# A nanobody against a fungal Tudor domain protein

The starting design is a nanobody that sets all three CDRs against the strands and neighbouring loops of its target, the hypervirulence associated protein TUDOR domain-containing protein from Polyporaceae. Every structure here is a model, and every binding outcome is a prediction drawn from the modelled interface, not a measurement.

Target: MADKLHEGQDVSWRWGAGNAEGKIAEIIEEGKAEVTSKKGNTVTRNGRGKDDPAVIIARKGNDVVKLAHELNEVKDAE

Starting nanobody: QVQLVESGGGLVQAEGSLRLSCLVSGDVFDVLRMGWYRQAPGKQREFVARINSAGIPFYADSVRGRFTISKDNSKKTLYLQMGSLQPEDTAVYYCRLLASGIYWGQGTQVTVSS

This is the structural model for those sequences.
Amino acid sequence: MADKLHEGQDVSWRWGAGNAEGKIAEIIEEGKAEVTSKKGNTVTRNGRGKDDPAVIIARKGNDVVKLAHELNEVKDAE
Amino acid sequence: QVQLVESGGGLVQAEGSLRLSCLVSGDVFDVLRMGWYRQAPGKQREFVARINSAGIPFYADSVRGRFTISKDNSKKTLYLQMGSLQPEDTAVYYCRLLASGIYWGQGTQVTVSS
Repeated sequence: MADKLHEGQDVSWRWGAGNAEGKIAEIIEEGKAEVTSKKGNTVTRNGRGKDDPAVIIARKGNDVVKLAHELNEVKDAE
Repeated sequence: QVQLVESGGGLVQAEGSLRLSCLVSGDVFDVLRMGWYRQAPGKQREFVARINSAGIPFYADSVRGRFTISKDNSKKTLYLQMGSLQPEDTAVYYCRLLASGIYWGQGTQVTVSS
């Protein structure tokens, strides 16, 4: 799974009672991935290597950071 | 066709200032993020600054407090105001846009002399 991720890819993850979606903006295999919310709160994840990198996901509104194992691919519906 | 065109680079003395511009030409929809990256000779390209769709900026530690990213949607232009420039800021600076795809500009050279 992680080896197939690329920037610009549509992905989904669990959020609340359903799923959220976004586009991969950055993939960080080692080191810190960080996003800042509209209210100024920061969320960080450390990449766990090539098999489970940290992934910054762009959305309208707040960006999100997840580990690769938390993501599902979204098929092109278009 | 979407094109990103950087401008504003040049030669400047240490402690000087420059403002980079990145003009987005063409029709692009649902822009999620824009940012600046830089690459010095013989080094890997590195992140400098980004601004997301909500207008929230984020900076690399090496430039925080010295550089300011902003955008003007009416002019379809991304800016990077660079202050307190140092020789280690010397690089080609690239604009990046994430929307339906990823777009890069051709780069603009910034050279800071001591």

Numbering is sequential along each chain, with no antibody scheme. In CDR1, L32 rests against target K23, A58 and R59, while D30 pairs with target K60. The binder's R33, Y37 and R50 converge on target E26. CDR2 spans the target's E34–K38 stretch and R59–D63 loop. In CDR3, R96 and I102 meet target E7, and L98 covers target A25.

Each step edits the template, meaning the best design so far, and is compared with it.

## CDR1 and CDR3 against the strands

The R33M variant's predicted affinity rises far above the start's. Arginine lies over target A25 and forms salt bridges with target E26 and D63, whereas methionine keeps only the A25 contact. The binder's R50 also loses its bridge to E26, and S53 its hydrogen bonds to the target backbone. The likely explanation is that this spot prefers a nonpolar side chain, with the salt bridges failing to repay the cost of burying a charge. This variant becomes the template.

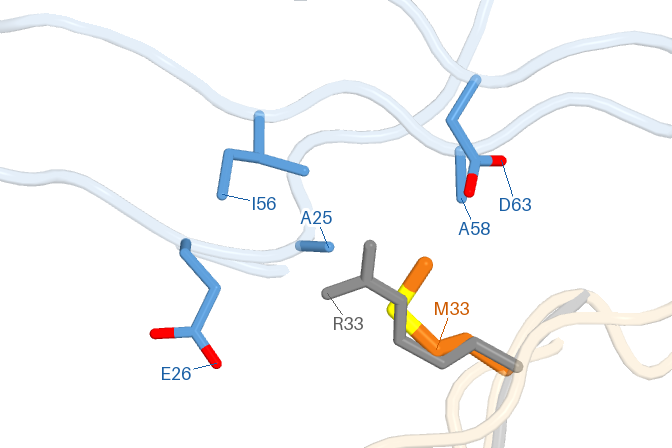
R33M near target A25, E26 and D63, with the old side chain gray, the new one orange and target residues blue. Here and below, any dashes link polar atoms that lie close in one sampled model; the text counts only contacts that most of the models share.

Predicted affinity after L32N is reduced. This CDR1 leucine sits among target K23, A58, R59 and K60, whose side chains offer plenty of aliphatic surface despite the charged tips. Polar asparagine only grazes K23 and A58, and the template keeps leucine.

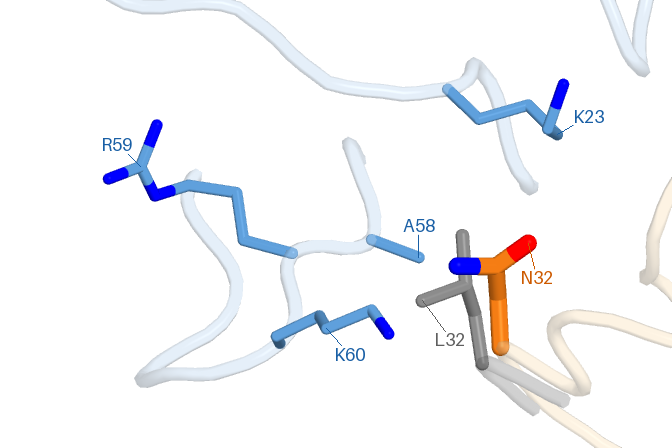
L32N with target K23, A58, R59 and K60.

With I102T in CDR3, modelled binding deteriorates sharply. Isoleucine covers target E7 and G8, which threonine hardly reaches, and the binder's M33 slips off target A25. R96 of the binder moves closer against E7, but that apparently cannot replace the lost nonpolar cover.

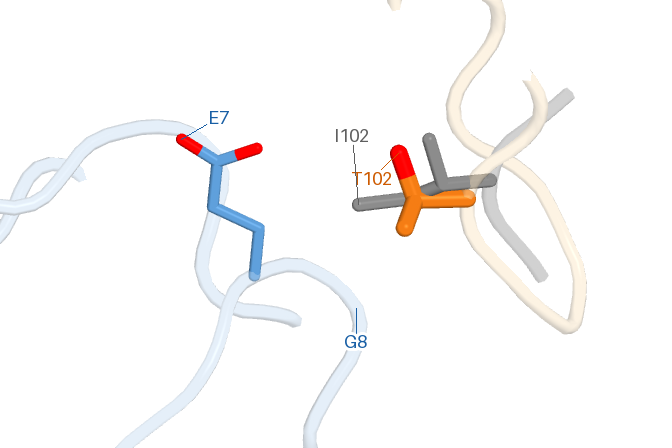
I102T with target E7 and G8.

## CDR2 and the arginine anchors

Given A54L, affinity is expected to increase. Alanine at this CDR2 position touches only target K38, while leucine also reaches target G61 and N62. Next door, S53 regains its hydrogen bonds to the backbone of target R59 and G61. The larger side chain seems to fill the space between the target's loops and steady CDR2, and L54 joins the template.

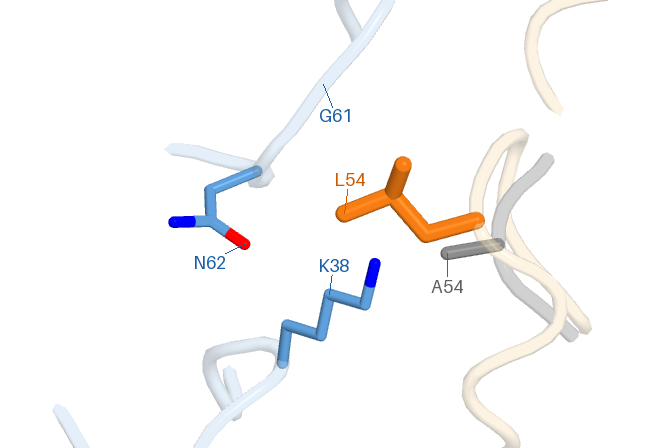
A54L with target K38, G61 and N62.

For R96K in CDR3, the model expects binding to fall. Lysine retains both the salt bridge to target E7 and the hydrogen bond to the target A25 backbone, and the binder's R50 even recovers its bridge to target E26. The contacts do not explain the loss, though arginine's broad guanidinium may serve both partners with better geometry.

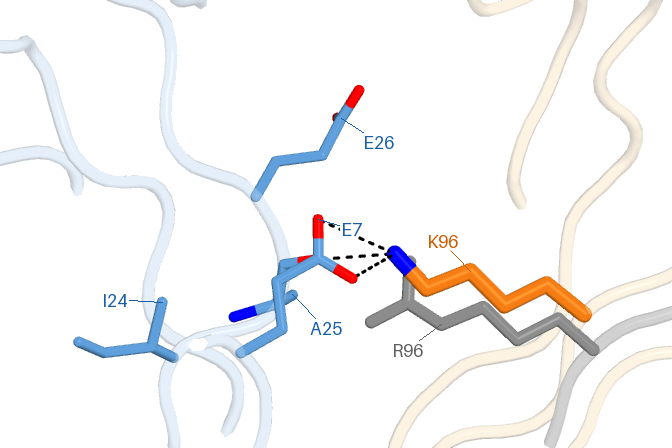
R96K with target E7, I24, A25 and E26.

The F58L variant's affinity probably stays level with the template's. Phenylalanine in CDR2 leans on target E34, and leucine does the same while adding target V35. A ring appears unnecessary here, but with no gain the template keeps F58.

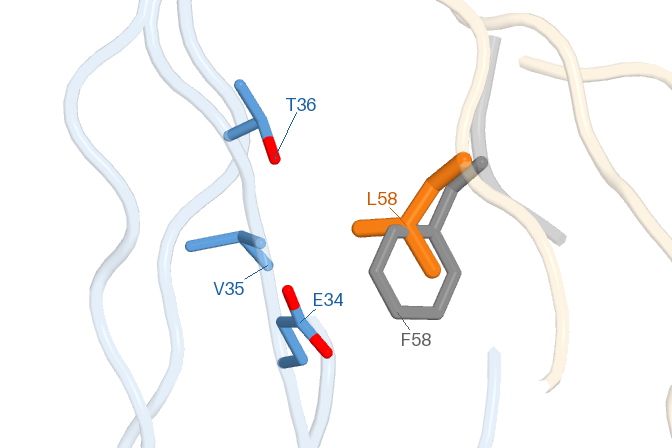
F58L with target E34, V35 and T36.

After the CDR2 pair R50N/F58W, computed affinity drops. R50 hydrogen-bonds to the target E34 backbone and lies against target I56; asparagine bonds to target E26 instead. Tryptophan leaves E34 for target I56. The binder's M33, S53 and L98 each lose some contact too, suggesting a wider shift that cannot be assigned to either edit alone.

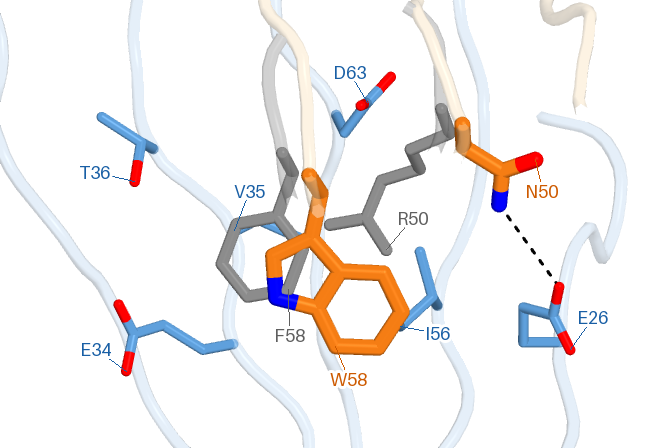
R50N/F58W with target E26, E34, I56 and D63.

Under F58H/I102L, predicted binding holds steady. Histidine keeps the contact with target E34 and adds V35, and leucine covers target E7 and G8 as isoleucine does, although the binder's S53 lets go of target G61. Both replacements look tolerable, and the template is unchanged.

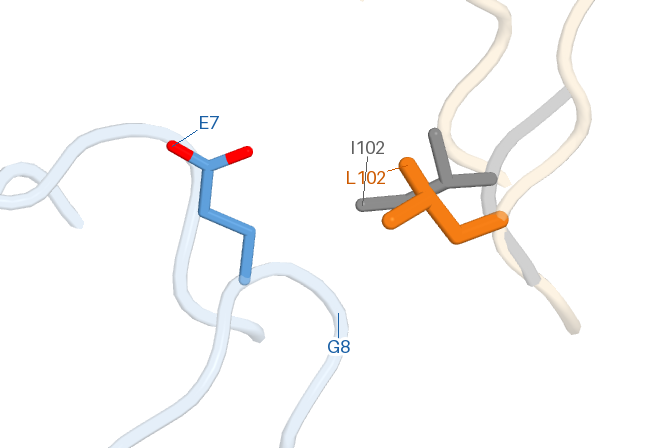
I102L with target E7 and G8.

With R50Y, affinity will probably decrease a great deal. Tyrosine merely brushes target E34, V35, I56 and D63, without arginine's backbone hydrogen bond, and the binder's M33 loses target A58. A rigid, neutral ring seems a poor substitute for a flexible cation among these acidic residues.

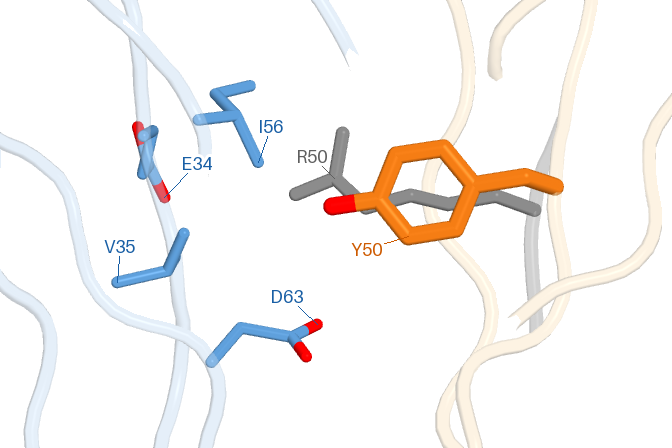
R50Y with target E34, V35, I56 and D63.

## The surface around target A25

For the reversion M33R, the model expects binding to fall steeply. Methionine in this template touches target A25 and A58. Arginine keeps A25 and bridges to target E26, but gives up A58, while the binder's R50 comes away from target I56. Again, nonpolar contact appears to be worth more here than a salt bridge.

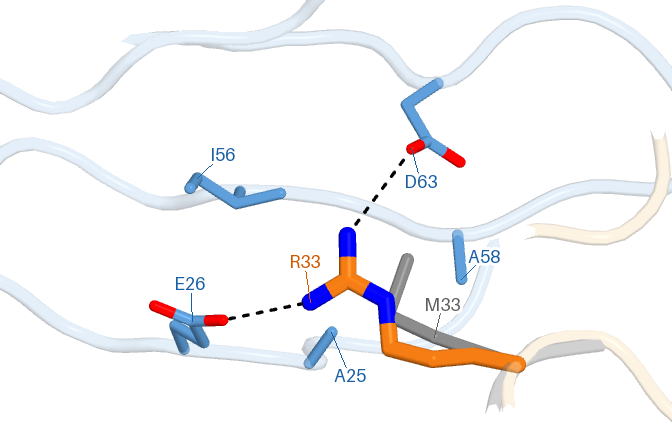
M33R with target A25, E26, I56, A58 and D63.

The L32A/L98F variant's affinity probably sinks far below the template's. These leucines, in CDR1 and CDR3, share target K23, with L98 also covering A25. The variant cannot be placed reliably on the target, so its contacts are unknown. Alanine may leave a gap or phenylalanine may crowd the strand, and this step cannot separate the two.

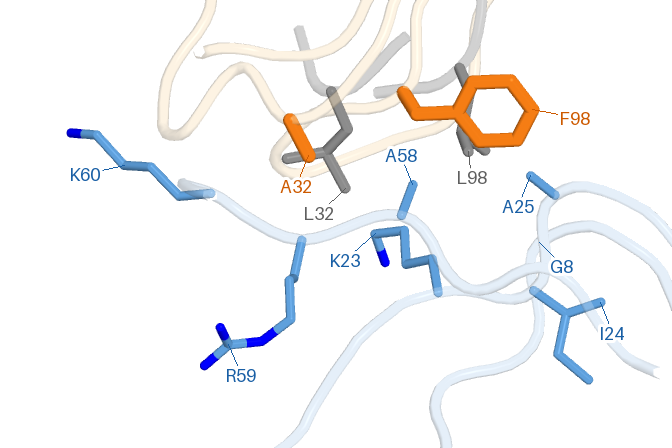
L32A/L98F with target K23, A25, A58 and R59.

Predicted affinity after F58A/R96G is greatly reduced. Neither small residue keeps a lasting hold on the target, so the F58 contact with target E34 disappears along with R96's bonds to target E7 and A25. The binder's F47 and R50 engage target E26, while Y37 loses its hydrogen bond there. Removing the arginine plausibly matters most, but this pair does not isolate it.

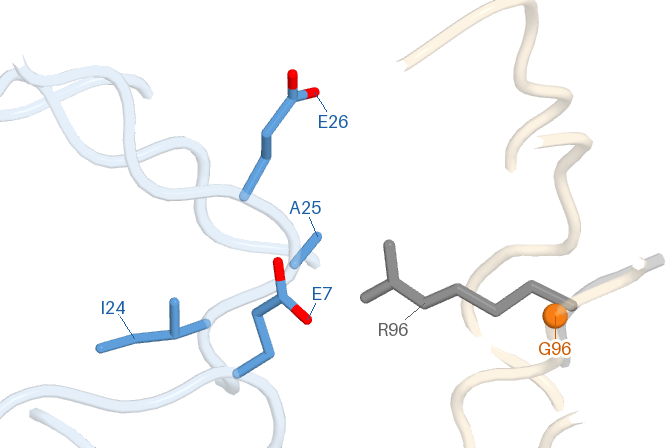
R96G with target E7, I24, A25 and E26.

## CDR2 on the loops and CDR3 at target E7

With N52R in CDR2, modelled binding deteriorates markedly. Asparagine nestles against target D63 and hydrogen-bonds to it. Arginine makes a salt bridge there and bonds to the target G61 backbone, but the binder's S53 loses its backbone bonds and R50 loses target I56. The longer side chain seems to disturb its neighbours' fit.

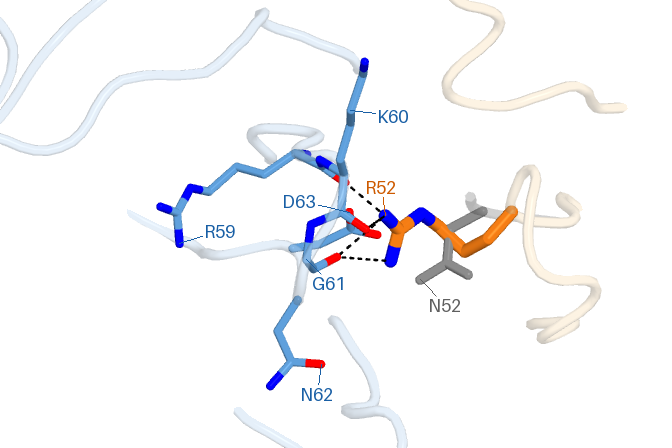
N52R with target R59, G61 and D63.

Given I102M, affinity is expected to stay put. Methionine remains against target E7, though it leaves G8. Alongside the threonine and leucine results, this suggests that a sizeable nonpolar side chain matters more than its exact shape. The template keeps isoleucine.

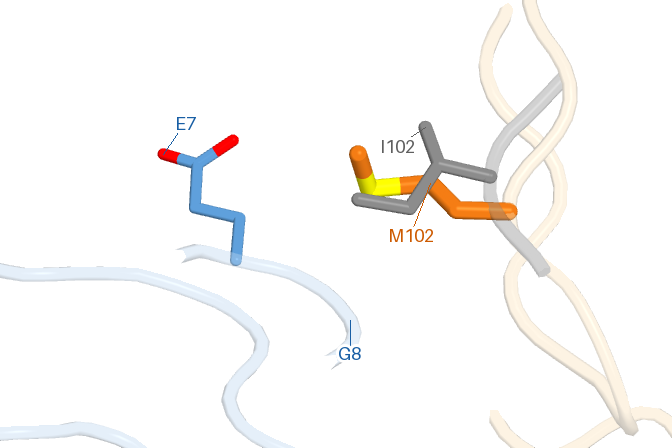
I102M with target E7 and G8.

For N52K, the model expects a large fall in binding. Lysine bridges to target D63 and bonds to the backbone of target R59 and G61, yet the binder's D30, M33 and R50 lose contact with target K60, A58 and I56, respectively. As with arginine, a long cation apparently reaches the aspartate at the expense of the surrounding interface.

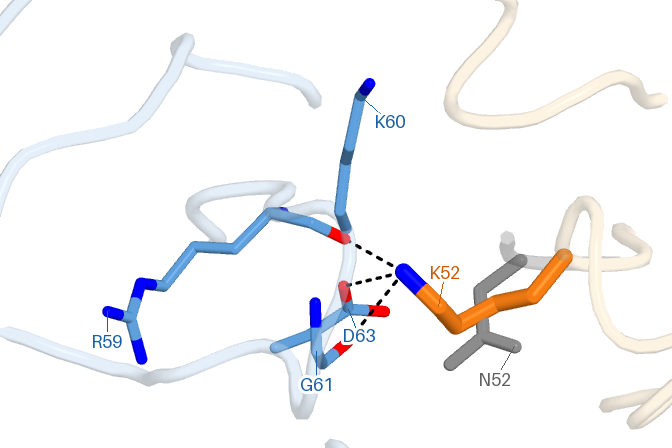
N52K with target R59, K60, G61 and D63.

The R50I/L54I variant's predicted affinity sinks far below the template's. The model finds no dependable placement for this CDR2 pair, so there are no new contacts to read. Isoleucine cannot make R50's side-chain hydrogen bond to target E34, and the loss fits the other replacements there, but altering L54 beside target K38 may also contribute.

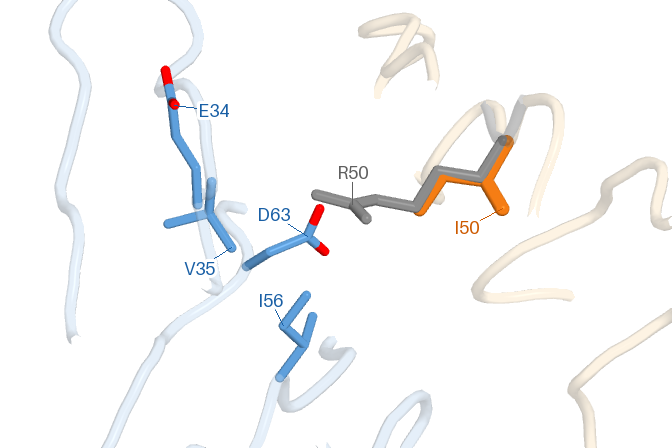
R50I, laid onto the earlier design's pose, with target E34, V35, I56 and D63.

Computed affinity after F58V is unchanged. Valine still touches target E34. The binder's D61 gains a salt bridge to target K32, but like charges also draw close, and the binder's S53 and L54 loosen on the target's G61–N62 loop. These changes may cancel, and F58 stays.

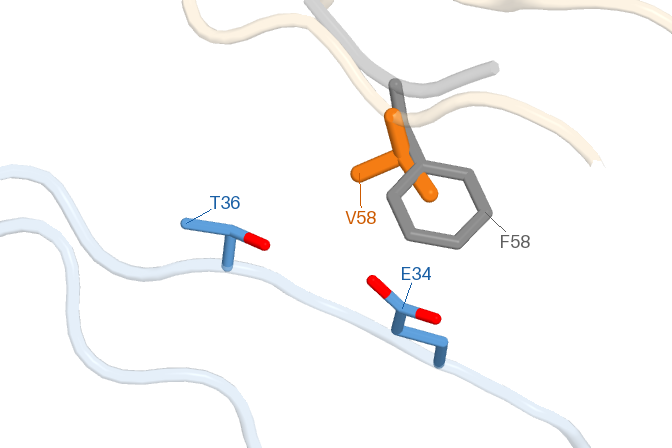
F58V with target E34 and T36.

With I56V/I102L, predicted binding improves over the template. In CDR2, valine keeps isoleucine's contact with target K38 but drops T36. In CDR3, leucine keeps target E7 but drops G8, and elsewhere the binder's D30 leaves target K60. These losses do not explain the gain, and since neither edit is tested alone, neither can take the credit. Both are carried forward.

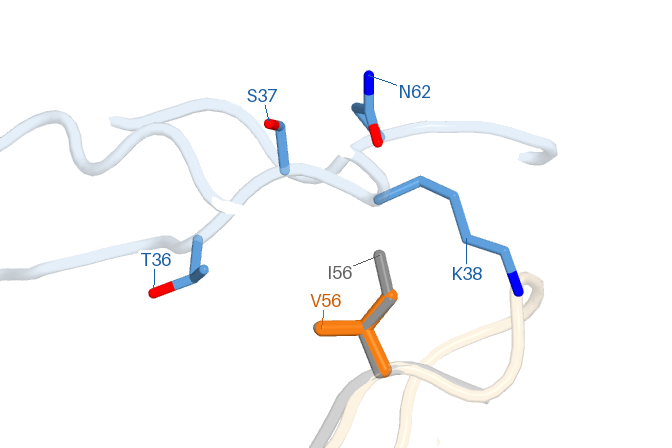
I56V with target T36, S37, K38 and N62.

## The assembled interface

The best design overall carries R33M/A54L/I56V/I102L. It is predicted to bind far better than the start, with a confidently modelled interface.

Final nanobody: QVQLVESGGGLVQAEGSLRLSCLVSGDVFDVLMMGWYRQAPGKQREFVARINSLGVPFYADSVRGRFTISKDNSKKTLYLQMGSLQPEDTAVYYCRLLASGLYWGQGTQVTVSS

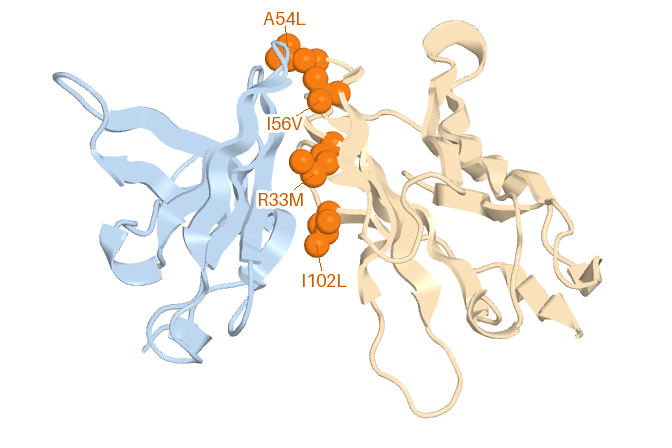
The final complex, with the target pale blue, the binder pale orange and side chains that differ from the start as orange spheres.

The predictions favor nonpolar cover over the target's K23, A25 and A58, supplied by the binder's L32, M33 and L98. They also favor leucine at binder position 54, between target K38 and the G61–N62 loop, and a sizeable hydrophobic residue at 102, against target E7.

The polar anchors on the binder are R50 to the target E34 backbone, R96 to target E7 and A25, and N52 to target D63, with Y37 and S53 adding hydrogen bonds to target E26 and the R59–G61 backbone. Binder position 58 accepts varied side chains against target E34, and valine suffices at 56, at least alongside L102.

The predictions argue against small polar residues at binder positions 32 and 102, and against replacing either anchoring arginine. They also disfavor arginine at 33 and either long cation at 52, even though each makes a salt bridge to an acidic target residue.